Engineer: The target is FAD assembly factor SdhE from Rhodobacterales, and the binder is a 63-residue minibinder.
Target sequence: MSEPREIRLKRLRLRAWHRGIKEMDLILGGWADRNLSDATDADLDAFEAVMAEADHDLYQWISGQAEAPSELSAMVDRIGADMRPTLGRGA
Starting binder, the first baseline: SEREIRREVAELIEDMYRAGIPSERVRRRALRMLAEGVSIIAILDLLDEAYREWRRRRAREAQ

Computed backbone of the complex, before any changes:
């Protein structure tokens, strides 16, 4: 029987990379590639809950245009903080 | 490529089935959706539902 964690990580990574909006693919897929392998079960639960939300809501929260629901805000903040300076601060 | 992505999804379906996560009926539905060109997003949503059901079963077994 395959290990459930490894299968869970594969499923979450595929979901993160295949949102249908290129920016969201890069934001969520990039975070998953950098962070999922070392994530705790609690982190995986939080990330999965974030990914259950609609892309337009996620983009607004990650970009700071709206405040995330309190139960999601810690993971949304981590995703936003993990986004590198290459996302173009300053203008 | 689209072909490579669909191959990865097919592999995920089989991996999850071998781990006992989706039922045979859900596996067949996911594979049929894939073959018919259904959105990968919709297929992954179906697999998420199967995963949540599986987690609930495992949680009961651990009690």
Every verdict on binding here, like every structure, comes from a computer model of the interface, not from a measurement. Take I40E first. I40 is on the binder's third helix and rests against the target's H18. Would the substitution disrupt binding to the target?

Analyst: No, predicted binding looks undisturbed, so the baseline stays as it is. E40 has no steady contact with the target. The likely reading is that the I40 contact with H18 contributes little, so a charged side chain can replace it without much cost.

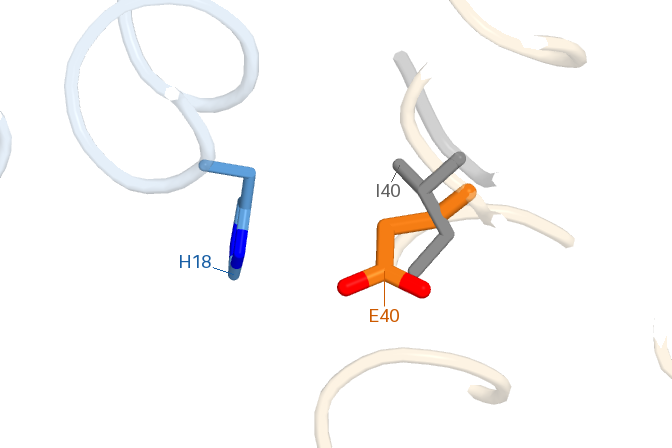
Close-up of I40E, with the old side chain in gray, the new one in orange and the target's H18 in blue. Only one of the repeated predictions is pictured each time, with dashes for its possible hydrogen bonds; a bond that most other predictions lack is treated as absent in the text.

Engineer: Next is L47K, also on helix 3. L47 has no steady contact with the target. True or false: relative to the baseline, L47K would favor binding?

Analyst: False; it is predicted to disfavor binding, and by a wide margin. The baseline is kept. The model no longer settles on a reliable placement for the mutant, so there are no new contacts to interpret. L47 may be packed against the binder's own helices, where a lysine's charge would be poorly tolerated, but that is an inference.

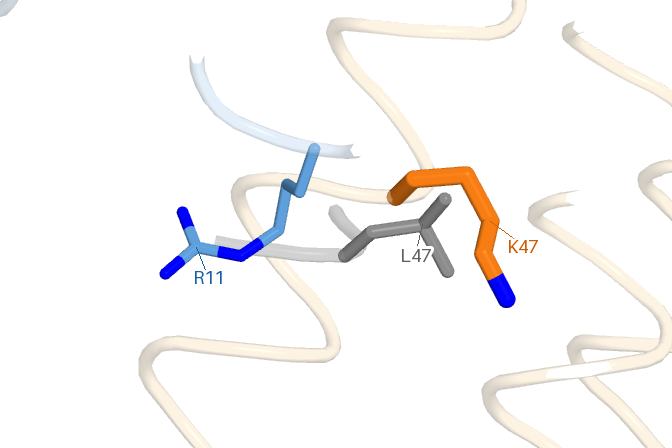
Close-up of L47K, with the target's R11 drawn.

Engineer: Assume Y51L is introduced. Y51 is on helix 3, against the target's R11. Is binding predicted to drop?

Analyst: No, it's predicted to rise, and Y51L becomes the new baseline. L51 still rests against R11 and now reaches the target's E3 as well. Nearby, the binder's R55 forms a salt bridge with E3, though it also comes close to R11, which has the same charge. A smaller, nonpolar side chain probably suits this spot better than tyrosine's bulky ring.

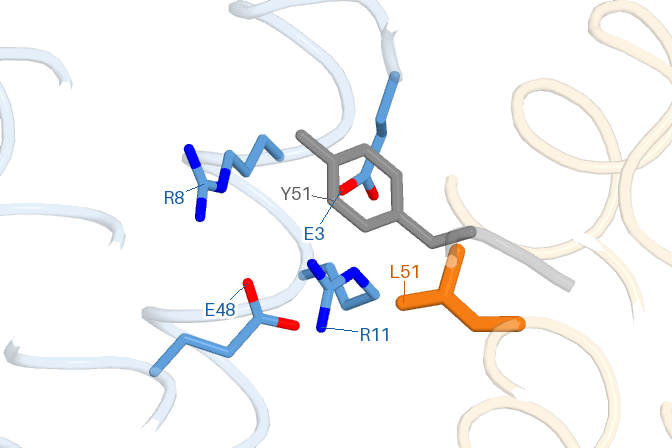
Close-up of Y51L, with the target's E3, R8, R11 and E48 drawn.

Engineer: On that baseline, consider L44W. L44, on helix 3, touches the target's L14, R15 and H18. Is the mutant a stronger or a weaker candidate?

Analyst: Weaker, according to the prediction, so L44 stays. W44 keeps L14 and R15 but loses H18. Three binder neighbors lose contacts too: V9 with L14, and both I40 and I41 with H18. Tryptophan is probably too large here, costing more contact around it than it brings.

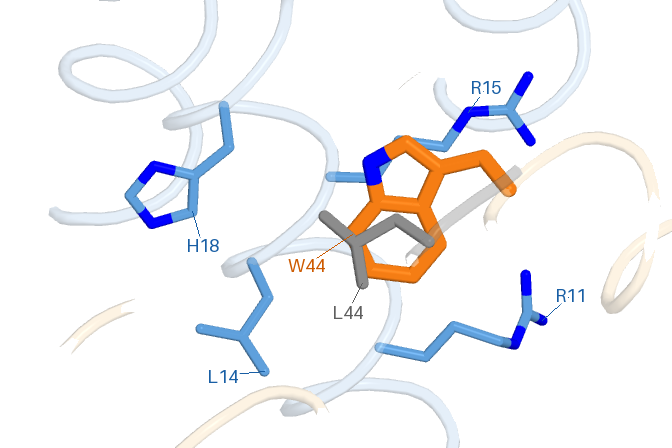
Close-up of L44W, with the target's R11, L14, R15 and H18 drawn.

Engineer: Now helix 1. L12 sits against the target's K10, R11 and L14. Would L12R disrupt binding?

Analyst: Yes, predicted binding is severely disrupted, and the baseline is unchanged. No reliable placement remains. The likely reason is charge: arginine puts a positive group where the target already presents K10 and R11.

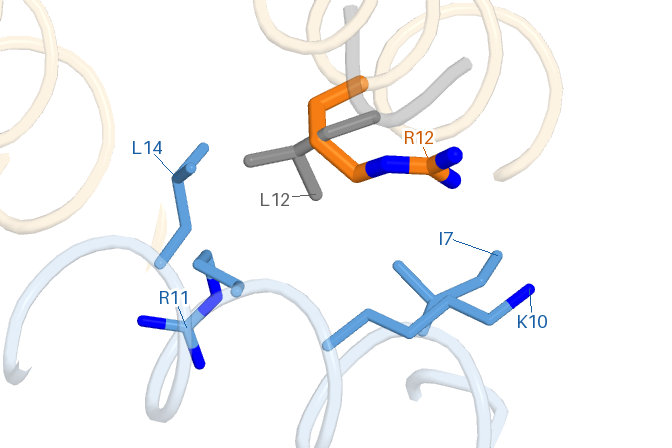
Close-up of L12R, with the target's I7, K10, R11 and L14 drawn.

Engineer: D15, also on helix 1, touches the target's I7 and forms a salt bridge with K10. True or false: D15N would favor binding?

Analyst: False; the model expects it to disfavor binding, so D15 remains. N15 makes only marginal contact with H18, and the salt bridge is gone. The whole binder also settles in a different position, so the contacts don't isolate a cause.

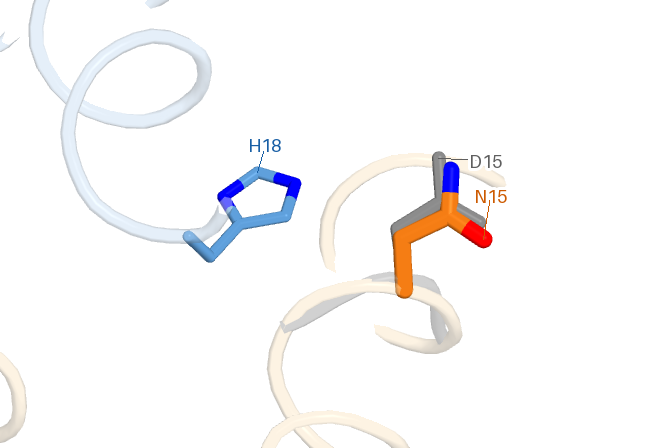
Close-up of D15N, with the old binder laid onto the new pose and the target's H18 drawn.

Engineer: Assume V9F is introduced. V9 is on helix 1, against the target's L14. Is binding predicted to drop?

Analyst: No, it's predicted to stay level, and the baseline doesn't change. F9 holds L14 and adds H18, while L44's backbone gains a hydrogen bond to R15. Against that, I41 and L44 both lose H18, and D48 no longer rests against R15. The larger ring seems to redistribute contacts rather than add to them overall.

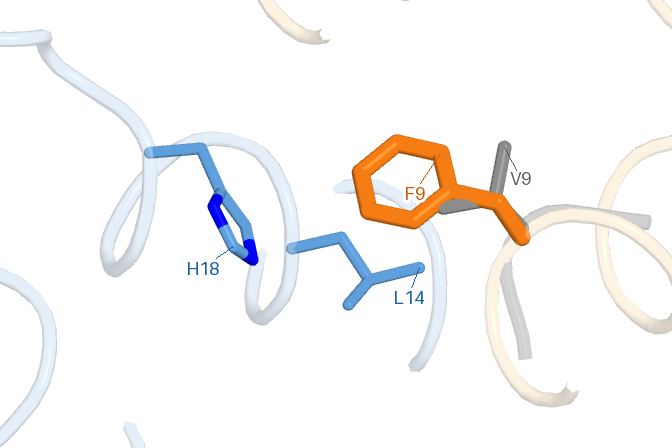
Close-up of V9F, with the target's L14 and H18 drawn.

Engineer: What about E11R? On this baseline E11, on helix 1, only grazes the target's K10. Is the mutant stronger or weaker?

Analyst: Neither; the two are predicted to be equivalent, so E11 stays. R11 on the binder has no steady contact with the target. With so little contact there to begin with, there is probably little to lose.

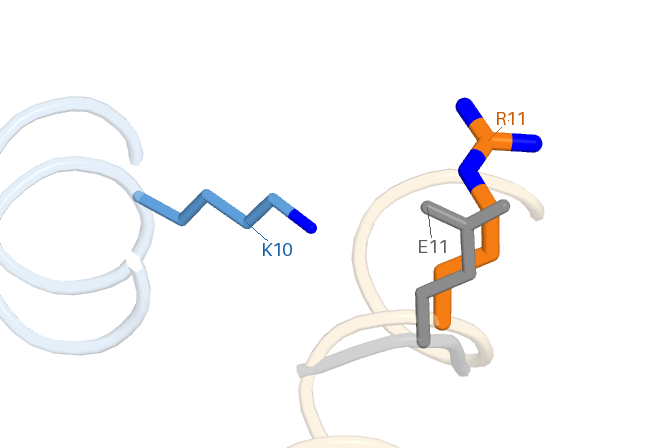
Close-up of E11R, with the target's K10 drawn.

Engineer: I41 is on helix 3, touching the target's H18 and R19. Would I41Y disrupt binding?

Analyst: No, predicted binding looks undisturbed, and the baseline holds. Y41 touches H18 and R19 only lightly, and the binder's D45 loses its salt bridge with R15. Those losses would suggest a weaker mutant, so the contacts don't explain why it keeps level.

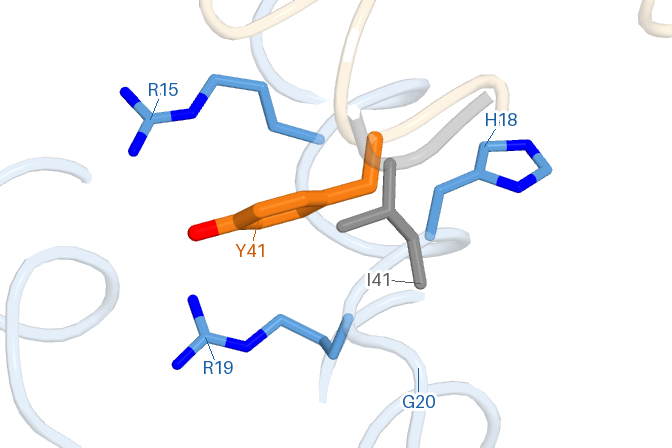
Close-up of I41Y, with the target's R15, H18, R19 and G20 drawn.

Engineer: Back to L12, which touches the target's K10, R11 and L14. True or false: L12V would favor binding?

Analyst: False; it is predicted to disfavor binding, so L12 is kept. V12 still meets K10 and L14 but no longer R11. Valine is nonpolar like leucine but shorter, which probably accounts for the lost contact.

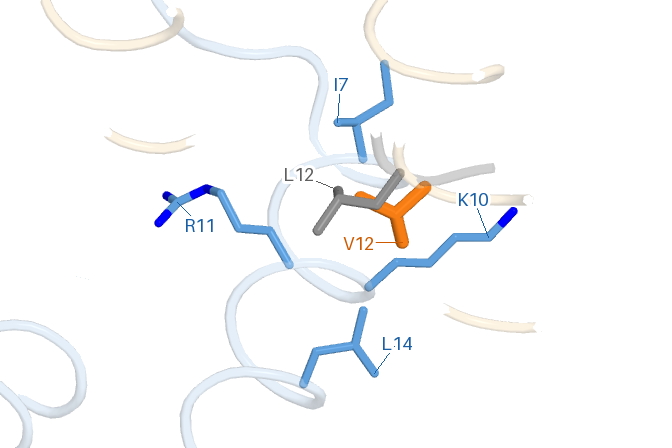
Close-up of L12V, with the target's I7, K10, R11 and L14 drawn.

Engineer: Assume D15E is introduced, where D15 touches the target's I7 and pairs with K10. Is binding predicted to drop?

Analyst: No, predicted to stay level, with no change to the baseline. E15 makes the same contacts: it rests against I7 and keeps the salt bridge with K10. The charge is the same and the side chain only slightly longer, so an even result is reasonable.

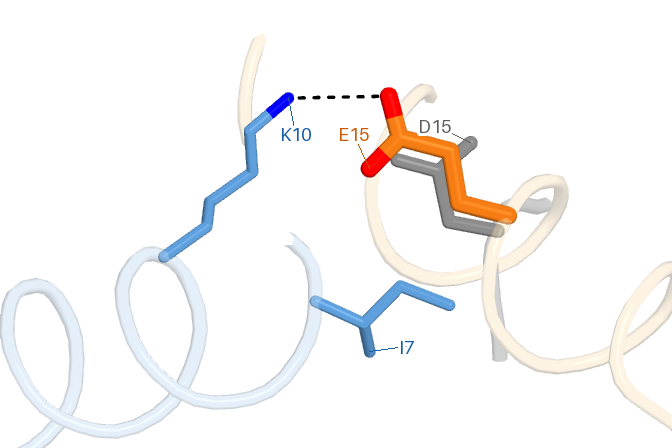
Close-up of D15E, with the target's I7 and K10 drawn.

Engineer: Position 51 now holds leucine, touching the target's E3 and R11. Is L51F stronger or weaker?

Analyst: Weaker, by the prediction, so L51 stays. F51 touches the same two residues, but the losses are around it: W54 leaves the target's S2, and R55 loses its salt bridge with E3, though it also moves away from the like-charged R8. An aromatic ring is probably too bulky here, which fits the earlier gain from replacing tyrosine.

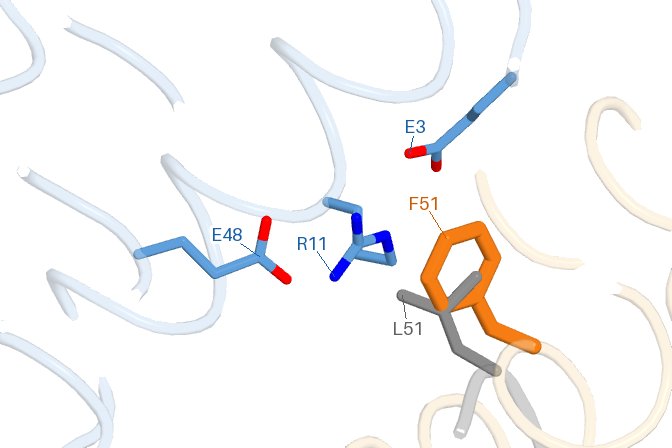
Close-up of L51F, with the target's E3, R11 and E48 drawn.

Engineer: Would I41D disrupt binding? I41 still touches the target's H18 and R19.

Analyst: Yes, binding is predicted to be disrupted, and the baseline keeps I41. D41 forms a salt bridge with R15, and its backbone hydrogen-bonds to the same residue. Meanwhile L44 loses H18 and D48 loses its packing against R15. A small, charged side chain is probably a poor substitute for a larger nonpolar one here, even with a new charge pair.

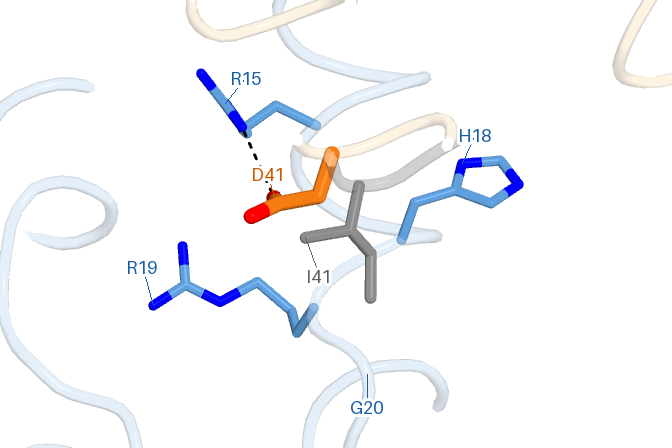
Close-up of I41D, with the target's R15, H18, R19 and G20 drawn.

Engineer: D15 again, with its contact to the target's I7 and its salt bridge to K10. True or false: D15G would favor binding?

Analyst: True, as predicted, and D15G joins Y51L in the new baseline. G15 has almost no contact left with I7, and its salt bridge is gone. Elsewhere, the binder's E11 now rests against K10, and I21 against E3. Those gains may compensate, but the contacts don't show why glycine should beat aspartate when asparagine does not.

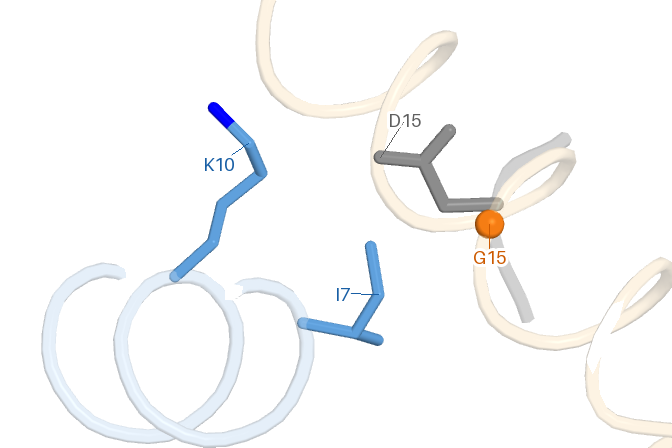
Close-up of D15G, with the target's I7 and K10 drawn.

Engineer: On this baseline I41 touches only the target's H18. Assume I41L is introduced. Is binding predicted to drop?

Analyst: Yes, predicted to drop sharply, so I41 stays. L41 makes only faint contact with R15, H18 and R19, and L44 loses H18. Leucine is as nonpolar as isoleucine and about the same size, so its branching may matter, but these contacts don't explain so large a fall.

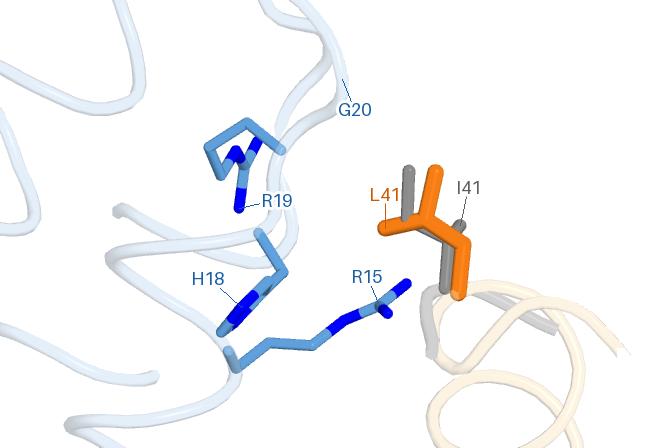
Close-up of I41L, with the target's R15, H18, R19 and G20 drawn.

Engineer: With G15 in place, E11 both packs against the target's K10 and forms a salt bridge with it. Is E11R stronger or weaker now?

Analyst: Much weaker, the model predicts, so E11 is kept. The binder's R11 has no steady contact with the target, and the binder takes up a different position. Reversing the charge removes the attraction to K10 and probably replaces it with repulsion. The same substitution was neutral when E11 barely met K10, so its effect depends on the baseline.

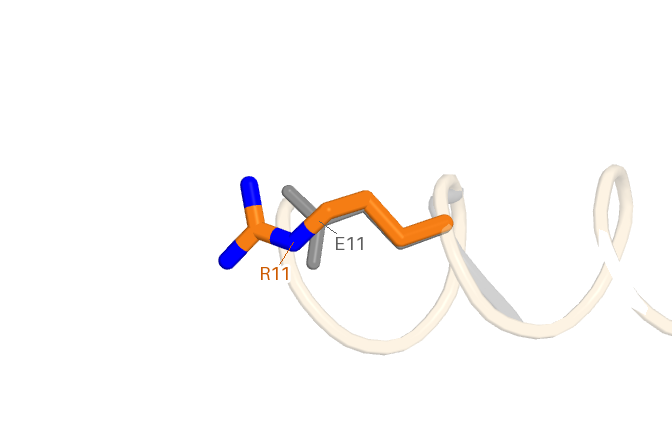
Close-up of E11R, with the old binder laid onto the new pose and no target residue close enough to be drawn.

Engineer: I41 rests against the target's H18. Would I41E disrupt binding?

Analyst: Yes, the prediction is that binding is disrupted, and the baseline stands. E41's backbone hydrogen-bonds to R15. M16 gains I7, L51 gains E3 and D48 gains a salt bridge with R11, but L44 loses H18 and D48 its packing against R15. As with aspartate, a charged side chain probably suits this spot less well than a nonpolar one.

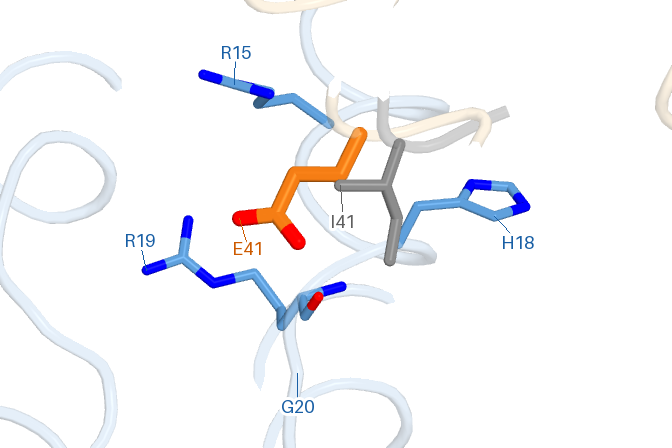
Close-up of I41E, with the target's R15, H18, R19 and G20 drawn.

Engineer: Which design ends up as the overall best?

Analyst: The one carrying D15G/Y51L, predicted to be far better than the starting binder.
Final binder: SEREIRREVAELIEGMYRAGIPSERVRRRALRMLAEGVSIIAILDLLDEALREWRRRRAREAQ

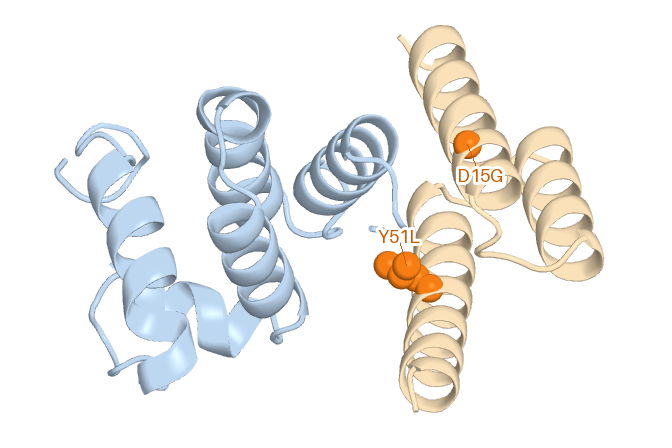
The whole final complex, with the target in pale blue, the binder in pale orange and the side chains that differ from the start as orange spheres.

Engineer: So what does this target want from a binder?

Analyst: The predictions favor nonpolar side chains on helices 1 and 3, set among acidic ones, against a target surface rich in positive charge. L12 is central: it meets the target's K10, R11 and L14, and both a shorter side chain and a positive one do worse. L44 covers L14, R15 and H18, and tryptophan is too much there. At 51, leucine beats both aromatic rings tried.

Position 41 favors isoleucine. Aspartate, glutamate and even leucine fall behind, while tyrosine holds level, though only on an earlier baseline. L47 should stay nonpolar despite not touching the target.

For charge, E11 is worth keeping opposite K10 once G15 is present. D45 and D48 pair with R15, and R55 with E3 and E48; these look useful, but no substitution tests them directly. Position 15 favors glycine for reasons the contacts leave open. Positions 9 and 40 look tolerant, at least on the earlier baselines where they were tried.

What to avoid is positive charge facing K10 and R11, oversized rings at 44 and 51, and the assumption that a new salt bridge makes up for lost nonpolar packing.